The surface covered by this nanobody, on a lipocalin-like domain-containing protein, was built mostly of strands and loops. It was rich in acidic side chains, with a few hydrophobic ones among them. All structures here were computed rather than measured, so every effect on binding should be read as a prediction.

The target sequence was: MKKILVLTIAMFSLLACSSEDENNLDPIVGTWYKFSEEGIEVSECEKKTSVTFNENGTFNSTSYESIENKCVIEDEFSATWTNKGNGIYSRIHNGESSNTSITFSDNGNTMTSVYKQEYNGETLTDITVFKRK

The starting binder was: DVQLVESGGGLVQPGGSLRLSCAASGFTARIKIMGWFRQAPGKEREFIGGILLRSGKTYYAVSVKGRFTISRDNSKNTLYLQMNSLRPEDTAVYYCAAGRKRFTLGEEEYDYWGQGTLVTVSS

Backbone model:
Amino acid sequence: MKKILVLTIAMFSLLACSSEDENNLDPIVGTWYKFSEEGIEVSECEKKTSVTFNENGTFNSTSYESIENKCVIEDEFSATWTNKGNGIYSRIHNGESSNTSITFSDNGNTMTSVYKQEYNGETLTDITVFKRK
Amino acid sequence: DVQLVESGGGLVQPGGSLRLSCAASGFTARIKIMGWFRQAPGKEREFIGGILLRSGKTYYAVSVKGRFTISRDNSKNTLYLQMNSLRPEDTAVYYCAAGRKRFTLGEEEYDYWGQGTLVTVSS
């Protein structure tokens, strides 16, 4: 009885010690594909659109669009990024900062980007959903 | 590129109505937003209303809310501004604008502009 209890305590102590350093990676790090815009799932061509947040603070994206029944690269973009806290992420391109509110769901496999615009007391919310590749 | 051409401006009495049109042509596949702006003489251009083209959601400045309505043709190449209960302070050049969201993370930019149509509200 005492030996079984001591083994249980030792197991819990080892688990607690090993877990403290494993959660340093920002949940935004990785490659994501566009899934929906304005609550509407995008086309299979538009799902080739990807965004990559690298651990070193760089950001890259490649956008795809269907033009005359061909799926082509629309644009390529590079920036740097930082986590400003409270769900706010900043991207910096040519010295100009752009802030976006981001939430994660589905065990960190879905990223929801929320952009809010205010026009004289009205708020329009624009939502883009990405999924982890 | 994208060309925008406004029409339907003119002289109207206070309390009257006008309907403006904006015809879009060219490479419109990238356009995600459209809107209306106006500029009175000696004043800065002001936003009056817009539409998200995928969802059809509209939004308005407080100064025109309840009087102005944005709609589009089912063919999606023409944007309308219905202006009701017009006032002398609505006198301005009205501009149609269109834009794309840059890099899919929610930012709106108006990249293309029409030449404008004059609306004069006077008794």

Residues were numbered sequentially along each chain, without an antibody scheme. At the start, binder Arg30 and Lys32 in CDR1 and Arg54 in CDR2 formed salt bridges with target glutamates, while binder Phe47 and Tyr59 rested against target Tyr119. A script chose the edits, making each mutant from the running best binder.

The first mutant carried Lys32Arg and Lys101Arg. Lys32 had paired with target Glu37, close to the like charge of target Lys34, while Lys101 in CDR3 had no steady partner. With these edits in place, the target was predicted to be engaged about as well as by the running best. The mutant could not be placed reliably, so its contacts offered no explanation, and the starting design stayed.

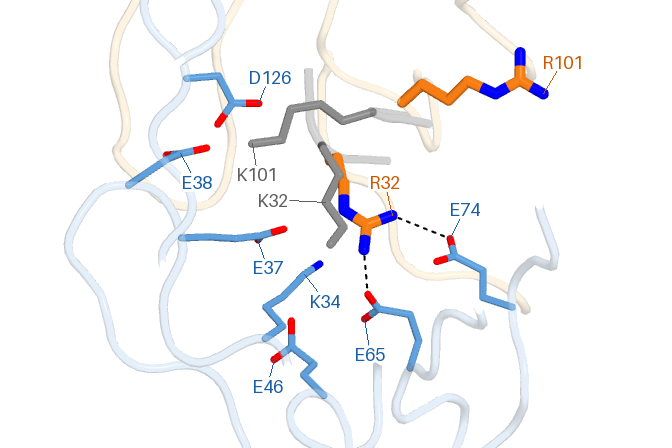
Lys32Arg and Lys101Arg, with old side chains in gray, new ones in orange, and target residues including Lys34 and Glu37 in blue. Only one of the repeated predictions is pictured each time, with dashes for its possible hydrogen bonds; the text counts only contacts that most of the models share.

Next came Ile33Glu in CDR1 and Arg102His in CDR3, where neither old residue had touched the target steadily. In their presence, modelled binding appeared greatly enhanced. The binder shifted, and His102 packed against and hydrogen-bonded to target Glu38 and Asp126. Binder Lys57 also replaced Lys65 as the partner of target Glu122. A compact ring able to donate hydrogen bonds plausibly suited those carboxylates, though Glu33, still without a partner, may have helped indirectly. Both edits were carried forward.

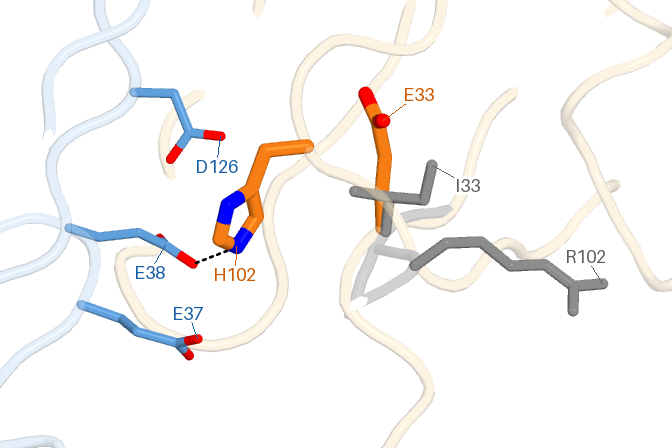
Arg102His and Ile33Glu with target Glu37, Glu38 and Asp126, the old binder laid onto the new pose.

Arg54Asn was then paired with Leu105Phe. Arg54 had lain across target Glu37, Glu38, Ile40 and Val42, forming salt bridges with Glu37 and Glu46, and Leu105 in CDR3 had touched target Tyr119. With these edits, the binder was expected to grip the target far worse. No dependable pose emerged, but a short, neutral asparagine probably could not replace arginine's reach and charge.

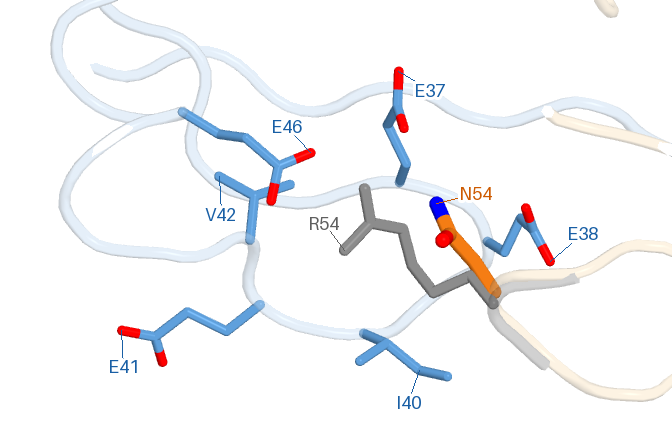
Arg54Asn laid onto the earlier pose, near target Glu37, Glu38, Ile40 and Glu46.

Leu52His and Phe103Ile followed. Leu52 in CDR2 had leaned on target Glu38, while Phe103 in CDR3 had covered target Leu124, Thr125 and Asp126 and made a backbone hydrogen bond to target Gln117. Against the running best, the pair was predicted to leave a much poorer binder. Its placement was uncertain, and the loss of a broad aromatic face was only one possible cause.

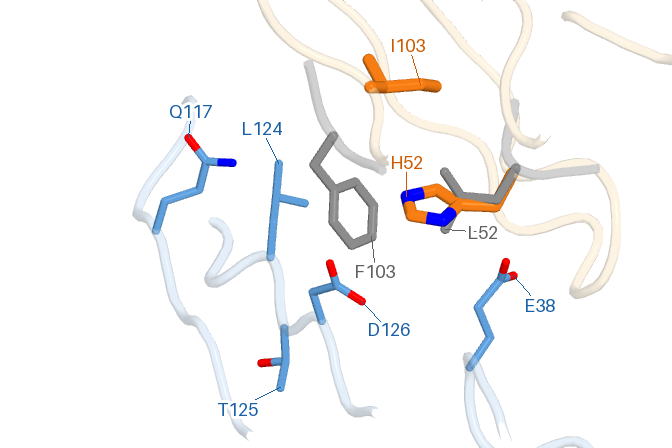
Phe103Ile and Leu52His laid onto the earlier pose, with target Glu38, Gln117 and Leu124 to Asp126.

Leu52Arg and Phe103Gly replaced the same leucine beside target Glu38 and the same ring over target Leu124 to Asp126. For this mutant, the computed strength of binding shrank sharply. In a shifted pose, Arg52 reached target Gln117 and Leu124 and formed a salt bridge with Asp126, but Gly103 only grazed Gln117. Binder Ser55 and His102 lost their hydrogen bonds to target Glu38. The new charge pair apparently could not repay those losses.

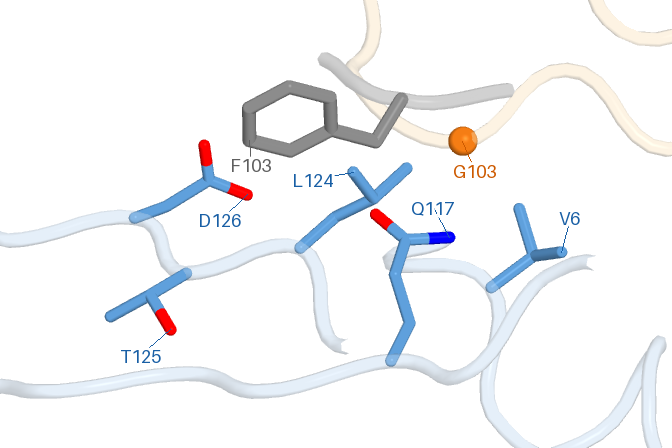
Phe103Gly with target Gln117, Leu124, Thr125 and Asp126.

Another mutant combined Arg30Lys with Tyr59Gln. Arg30 had touched target Glu65 and paired with Glu74, and Tyr59 in CDR2 had rested on target Tyr119 and Leu124. The predicted verdict was a severely impaired binder. There was no trustworthy pose to inspect. Since lysine kept the charge, arginine's broader head or tyrosine's ring may have been what was missed.

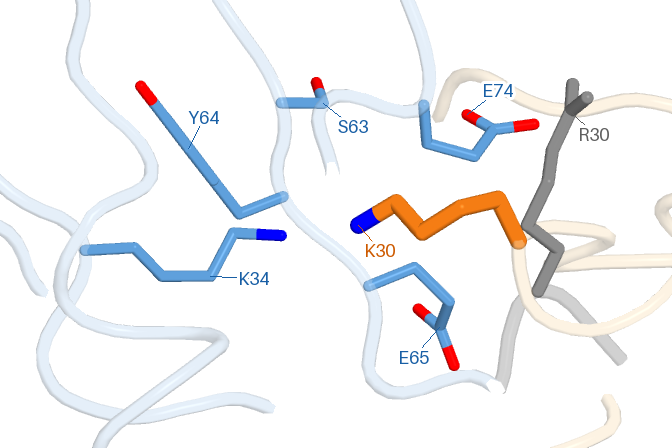
Arg30Lys with target Lys34, Glu65 and Glu74.

Lys32Arg and Arg54His changed residues that had each formed a salt bridge with target Glu37, Arg54 also reaching target Glu46. With these in place, the modelled target was engaged far worse than by the running best. Arg32 kept its bridge, but His54 merely rested on target Glu38, to which binder Ser55 no longer hydrogen-bonded. Since Lys32Arg had been tolerated earlier, the shorter, largely neutral histidine was the likelier cause.

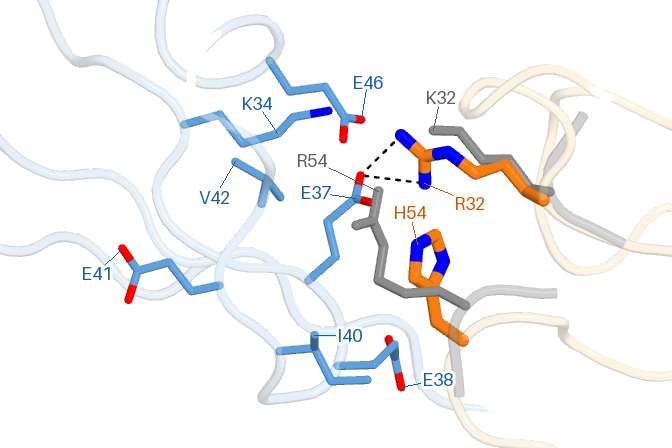
Arg54His and Lys32Arg with target Lys34, Glu37, Glu38 and Glu46.

Ala29His came with Phe103Tyr. Ala29 in CDR1 had only brushed target Glu65, and Phe103 had lain over target Leu124 to Asp126. In the presence of these edits, predicted binding appeared enhanced. His29 settled against target Glu74, and Tyr103 kept the ring's packing and the backbone bond to target Gln117. Binder Arg30 gained salt bridges with target Glu37 and Glu38, despite nearing target Lys34, while binder Lys57 lost its bridge to target Glu122. A better-seated CDR1 could explain the gain, though neither edit was isolated. This mutant became the running best.

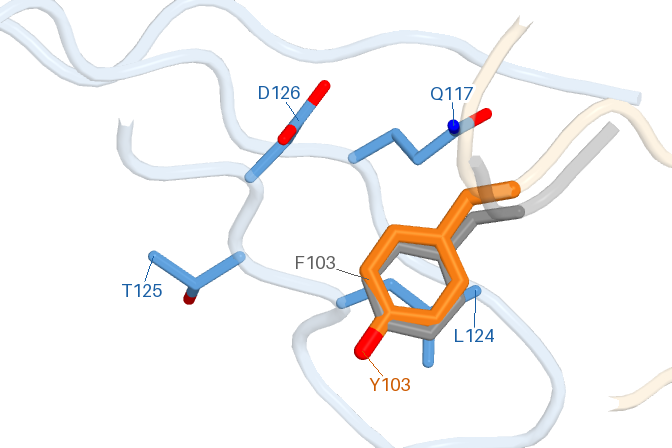
Phe103Tyr with target Gln117, Leu124, Thr125 and Asp126.

Tyr103Val and Gly106Glu then changed that ring over target Leu124 to Asp126 and a CDR3 glycine with no steady contact. With them, the binder was predicted to grip the target much worse. Val103 touched target Gln117 and Leu124 but gave up Thr125, Asp126 and the backbone hydrogen bond. Valine was probably too small, and Glu106, which found no partner, added negative charge against an acidic target.

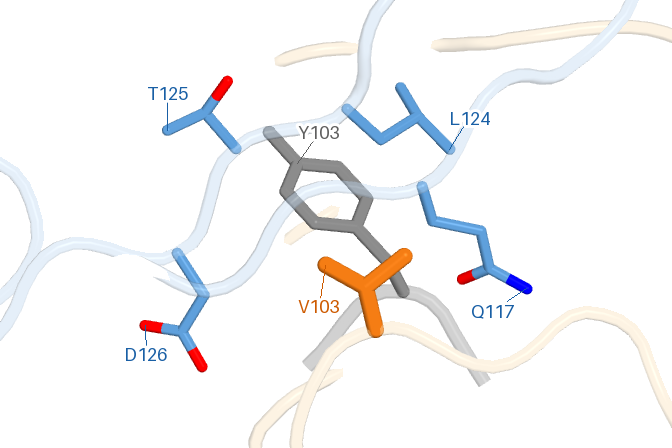
Tyr103Val with target Gln117 and Leu124 to Asp126.

Leu52Arg returned alongside Glu109Ala. Leu52 had rested on target Glu38, and Glu109 in CDR3 had made no lasting contact. Against the running best, these edits were predicted to leave a far poorer binder. Arg52 again reached target Gln117, Leu124 and Asp126, the pose again shifted, and binder Arg30 lost its bridges to target Glu37 and Glu38. Ala109 gained no partner. The repetition suggested that arginine here drew the binder out of a better arrangement.

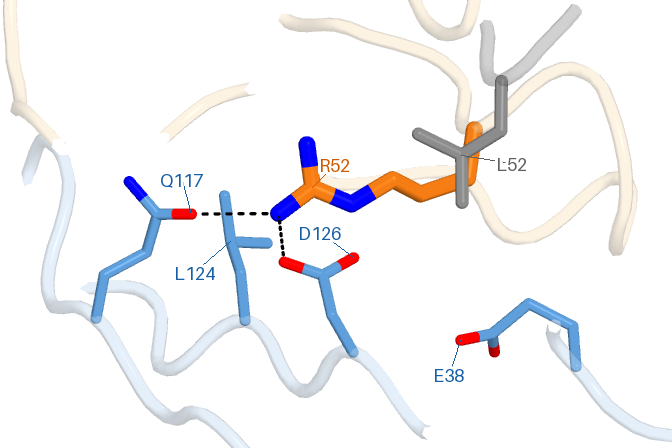
Leu52Arg with target Glu38, Gln117, Leu124 and Asp126.

Arg54Ile and Thr104Phe replaced the arginine bridging target Glu37 and Glu46 and a CDR3 threonine without a steady partner. For this mutant, the expected strength of binding fell steeply. Ile54 touched only target Glu38. In a shifted pose, Phe104 met target residues outside the original patch, including Phe53, Phe59 and Arg91, while binder Arg30 let go of its bridges to target Glu37 and Glu38. The added hydrophobic contact seemingly did not offset the lost charge pairs.

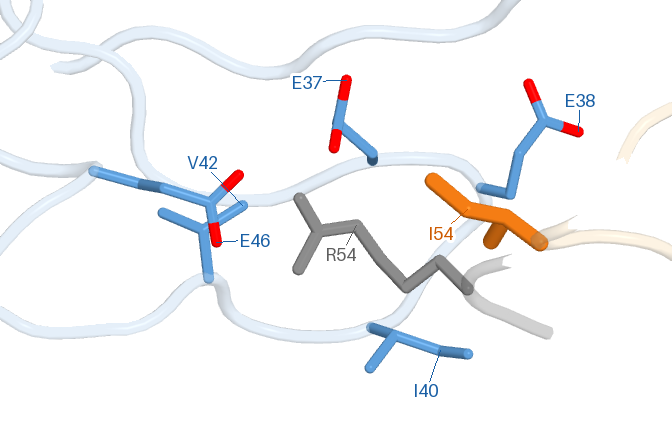
Arg54Ile with target Glu37, Glu38, Ile40, Val42 and Glu46.

Tyr59Arg and Leu105Val both altered residues that had pressed on target Tyr119. The computed verdict was a badly impaired binder. Val105 still reached that tyrosine, whereas Arg59 left it and scarcely met target Leu124. This hydrophobic spot probably suited an aromatic ring better than a positive charge, although the smaller valine may have contributed.

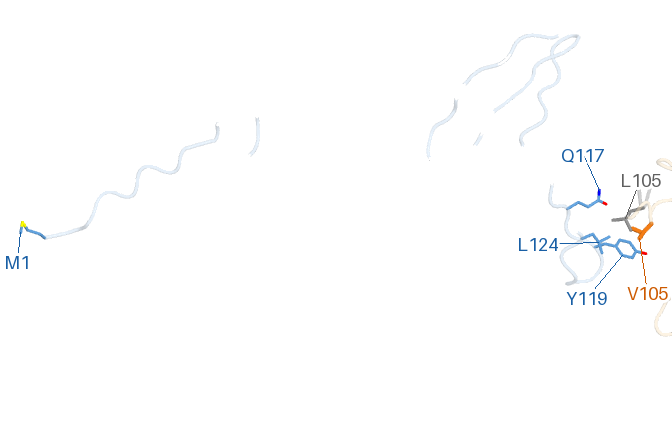
Leu105Val with target Gln117, Tyr119 and Leu124.

Next were Lys32Gly and Arg100Ile. Lys32 had paired with target Glu37, and Arg100 in CDR3 with target Glu74. With these edits in place, the target was predicted to be engaged worse than by the running best. The binder adopted a different pose, with Gly32 just brushing target Glu38 and Ile100 holding nothing steadily. Removing positive charges likely weakened the attraction to this acidic face.

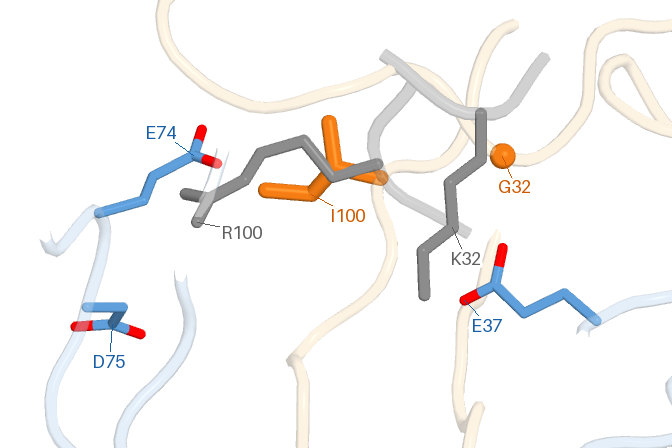
Lys32Gly and Arg100Ile with target Glu37, Glu74 and Asp75.

Ser55Thr was tried with Tyr103Phe. Ser55 in CDR2 had held target Glu38 through backbone and side-chain hydrogen bonds, and Tyr103 had covered target Leu124 to Asp126. In the presence of these edits, computed binding appeared greatly diminished. The pose was unresolved. Phenylalanine had served at 103 before, which cast suspicion on threonine's extra methyl group crowding a close polar contact.

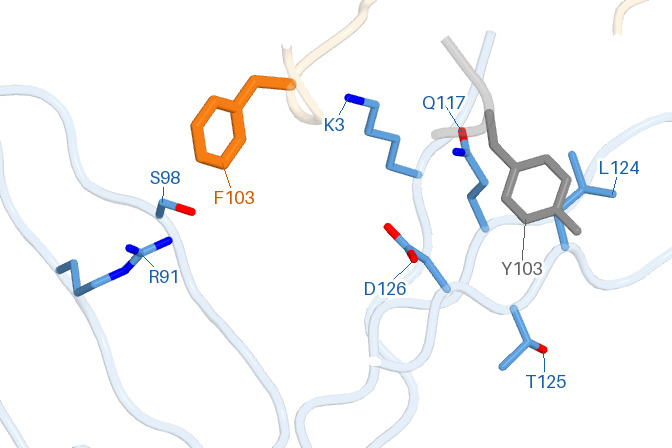
Tyr103Phe laid onto the earlier pose, with target Gln117 and Leu124 to Asp126.

Lys32Arg and Tyr103Asn changed the lysine paired with target Glu37 and the tyrosine lying on target Leu124 to Asp126. With them, the modelled binder gripped the target far worse. Arg32 preserved the salt bridge, but the pose shifted, and Asn103 instead touched target Phe77 and hydrogen-bonded to target Arg91. A small polar amide presumably could not hold the ring's place on the strand.

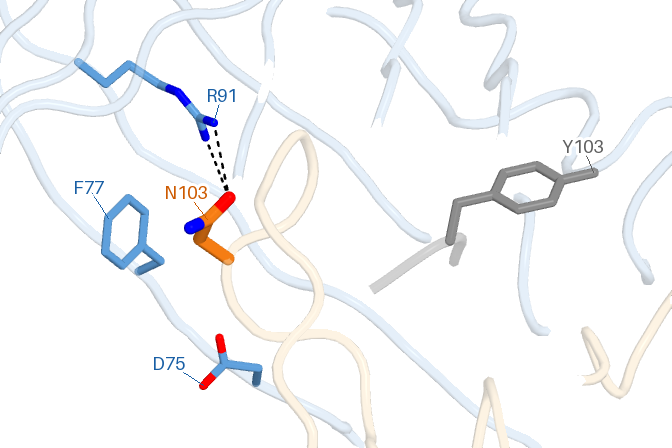
Tyr103Asn with target Asp75, Phe77 and Arg91, the old binder laid onto the new pose.

Arg54Ser came with Leu105Ile. Arg54 had reached target Glu37 and Glu46, and Leu105 had leaned on target Tyr119. Against the running best, the pair was predicted to leave a much poorer binder. No pose was secure enough to explain why, though serine, like asparagine earlier, offered neither length nor charge.

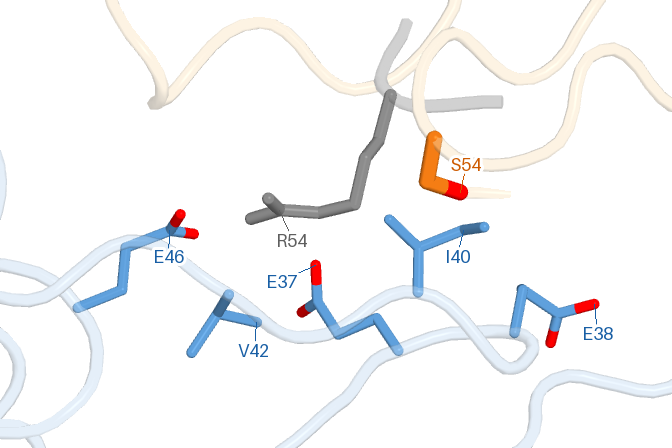
Arg54Ser with target Glu37, Glu38, Ile40, Val42 and Glu46.

Arg54Leu and Gly106Thr replaced that same arginine, which had also covered target Ile40 and Val42, and the uninvolved glycine. For this mutant, the predicted strength of binding shrank greatly. Leu54 packed against target Glu37 and Ile40 but could form no salt bridges, and Thr106 found no steady partner. Hydrophobic packing alone therefore seemed insufficient at position 54.

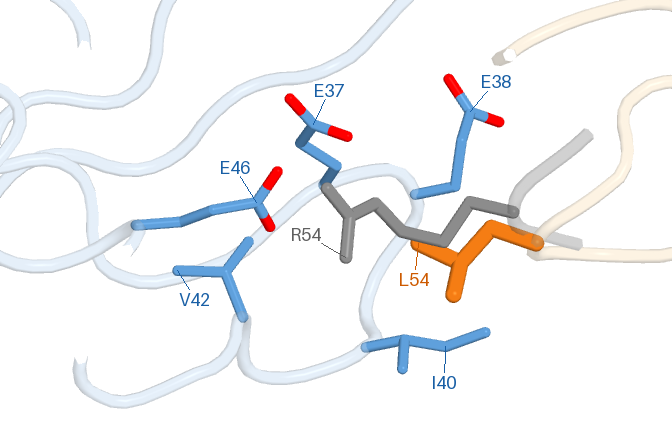
Arg54Leu with target Glu37, Glu38, Ile40, Val42 and Glu46.

Ser55His and His102Ala changed residues that had both hydrogen-bonded to target Glu38, His102 also bonding to target Asp126. The predicted verdict was a heavily impaired binder. Its position on the target remained uncertain. Alanine could not supply histidine's side-chain hydrogen bonds, and a ring at 55 may have been too bulky, but the effects could not be separated.

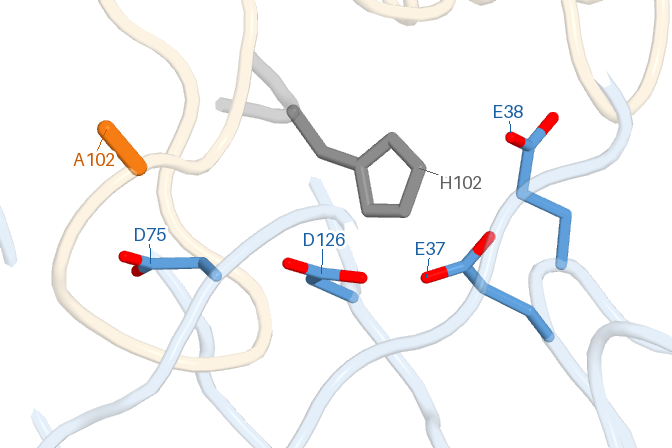
His102Ala laid onto the earlier pose, with target Glu37, Glu38 and Asp126.

The best design overall was thus the eighth mutant, carrying Ala29His, Ile33Glu, Arg102His and Phe103Tyr. It was predicted to bind far better than the start, and its interface was modelled with confidence.

Its sequence was: DVQLVESGGGLVQPGGSLRLSCAASGFTHRIKEMGWFRQAPGKEREFIGGILLRSGKTYYAVSVKGRFTISRDNSKNTLYLQMNSLRPEDTAVYYCAAGRKHYTLGEEEYDYWGQGTLVTVSS

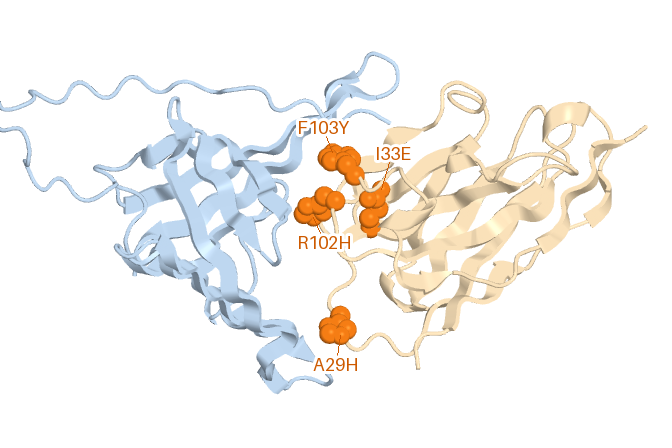
The whole final complex, with the target in pale blue, the binder in pale orange, and side chains that differ from the start as orange spheres.

The predictions favored well-placed positive charge against the target's acidic cluster of Glu37, Glu38 and Glu46. Binder Arg54 stood out, since every mutant replacing it fared far worse, although always with a second edit. Binder Arg30 and Lys32 served the same cluster, while His29 and Arg100 met target Glu74. Around target Glu38 and Asp126, the favored binder residues were compact hydrogen-bond donors, Ser55 and His102, with Leu52 packed alongside. The predictions also favored an aromatic ring at binder position 103 over target Leu124 to Asp126, and aromatic or hydrophobic side chains, binder Phe47, Tyr59 and Leu105, around target Tyr119.

They argued against shortening or neutralizing binder position 54, enlarging 55, removing the rings at 59 and 103, and putting arginine at 52. Even on this acidic surface, a new salt bridge was not enough to improve predicted binding when the established contacts were lost along the way.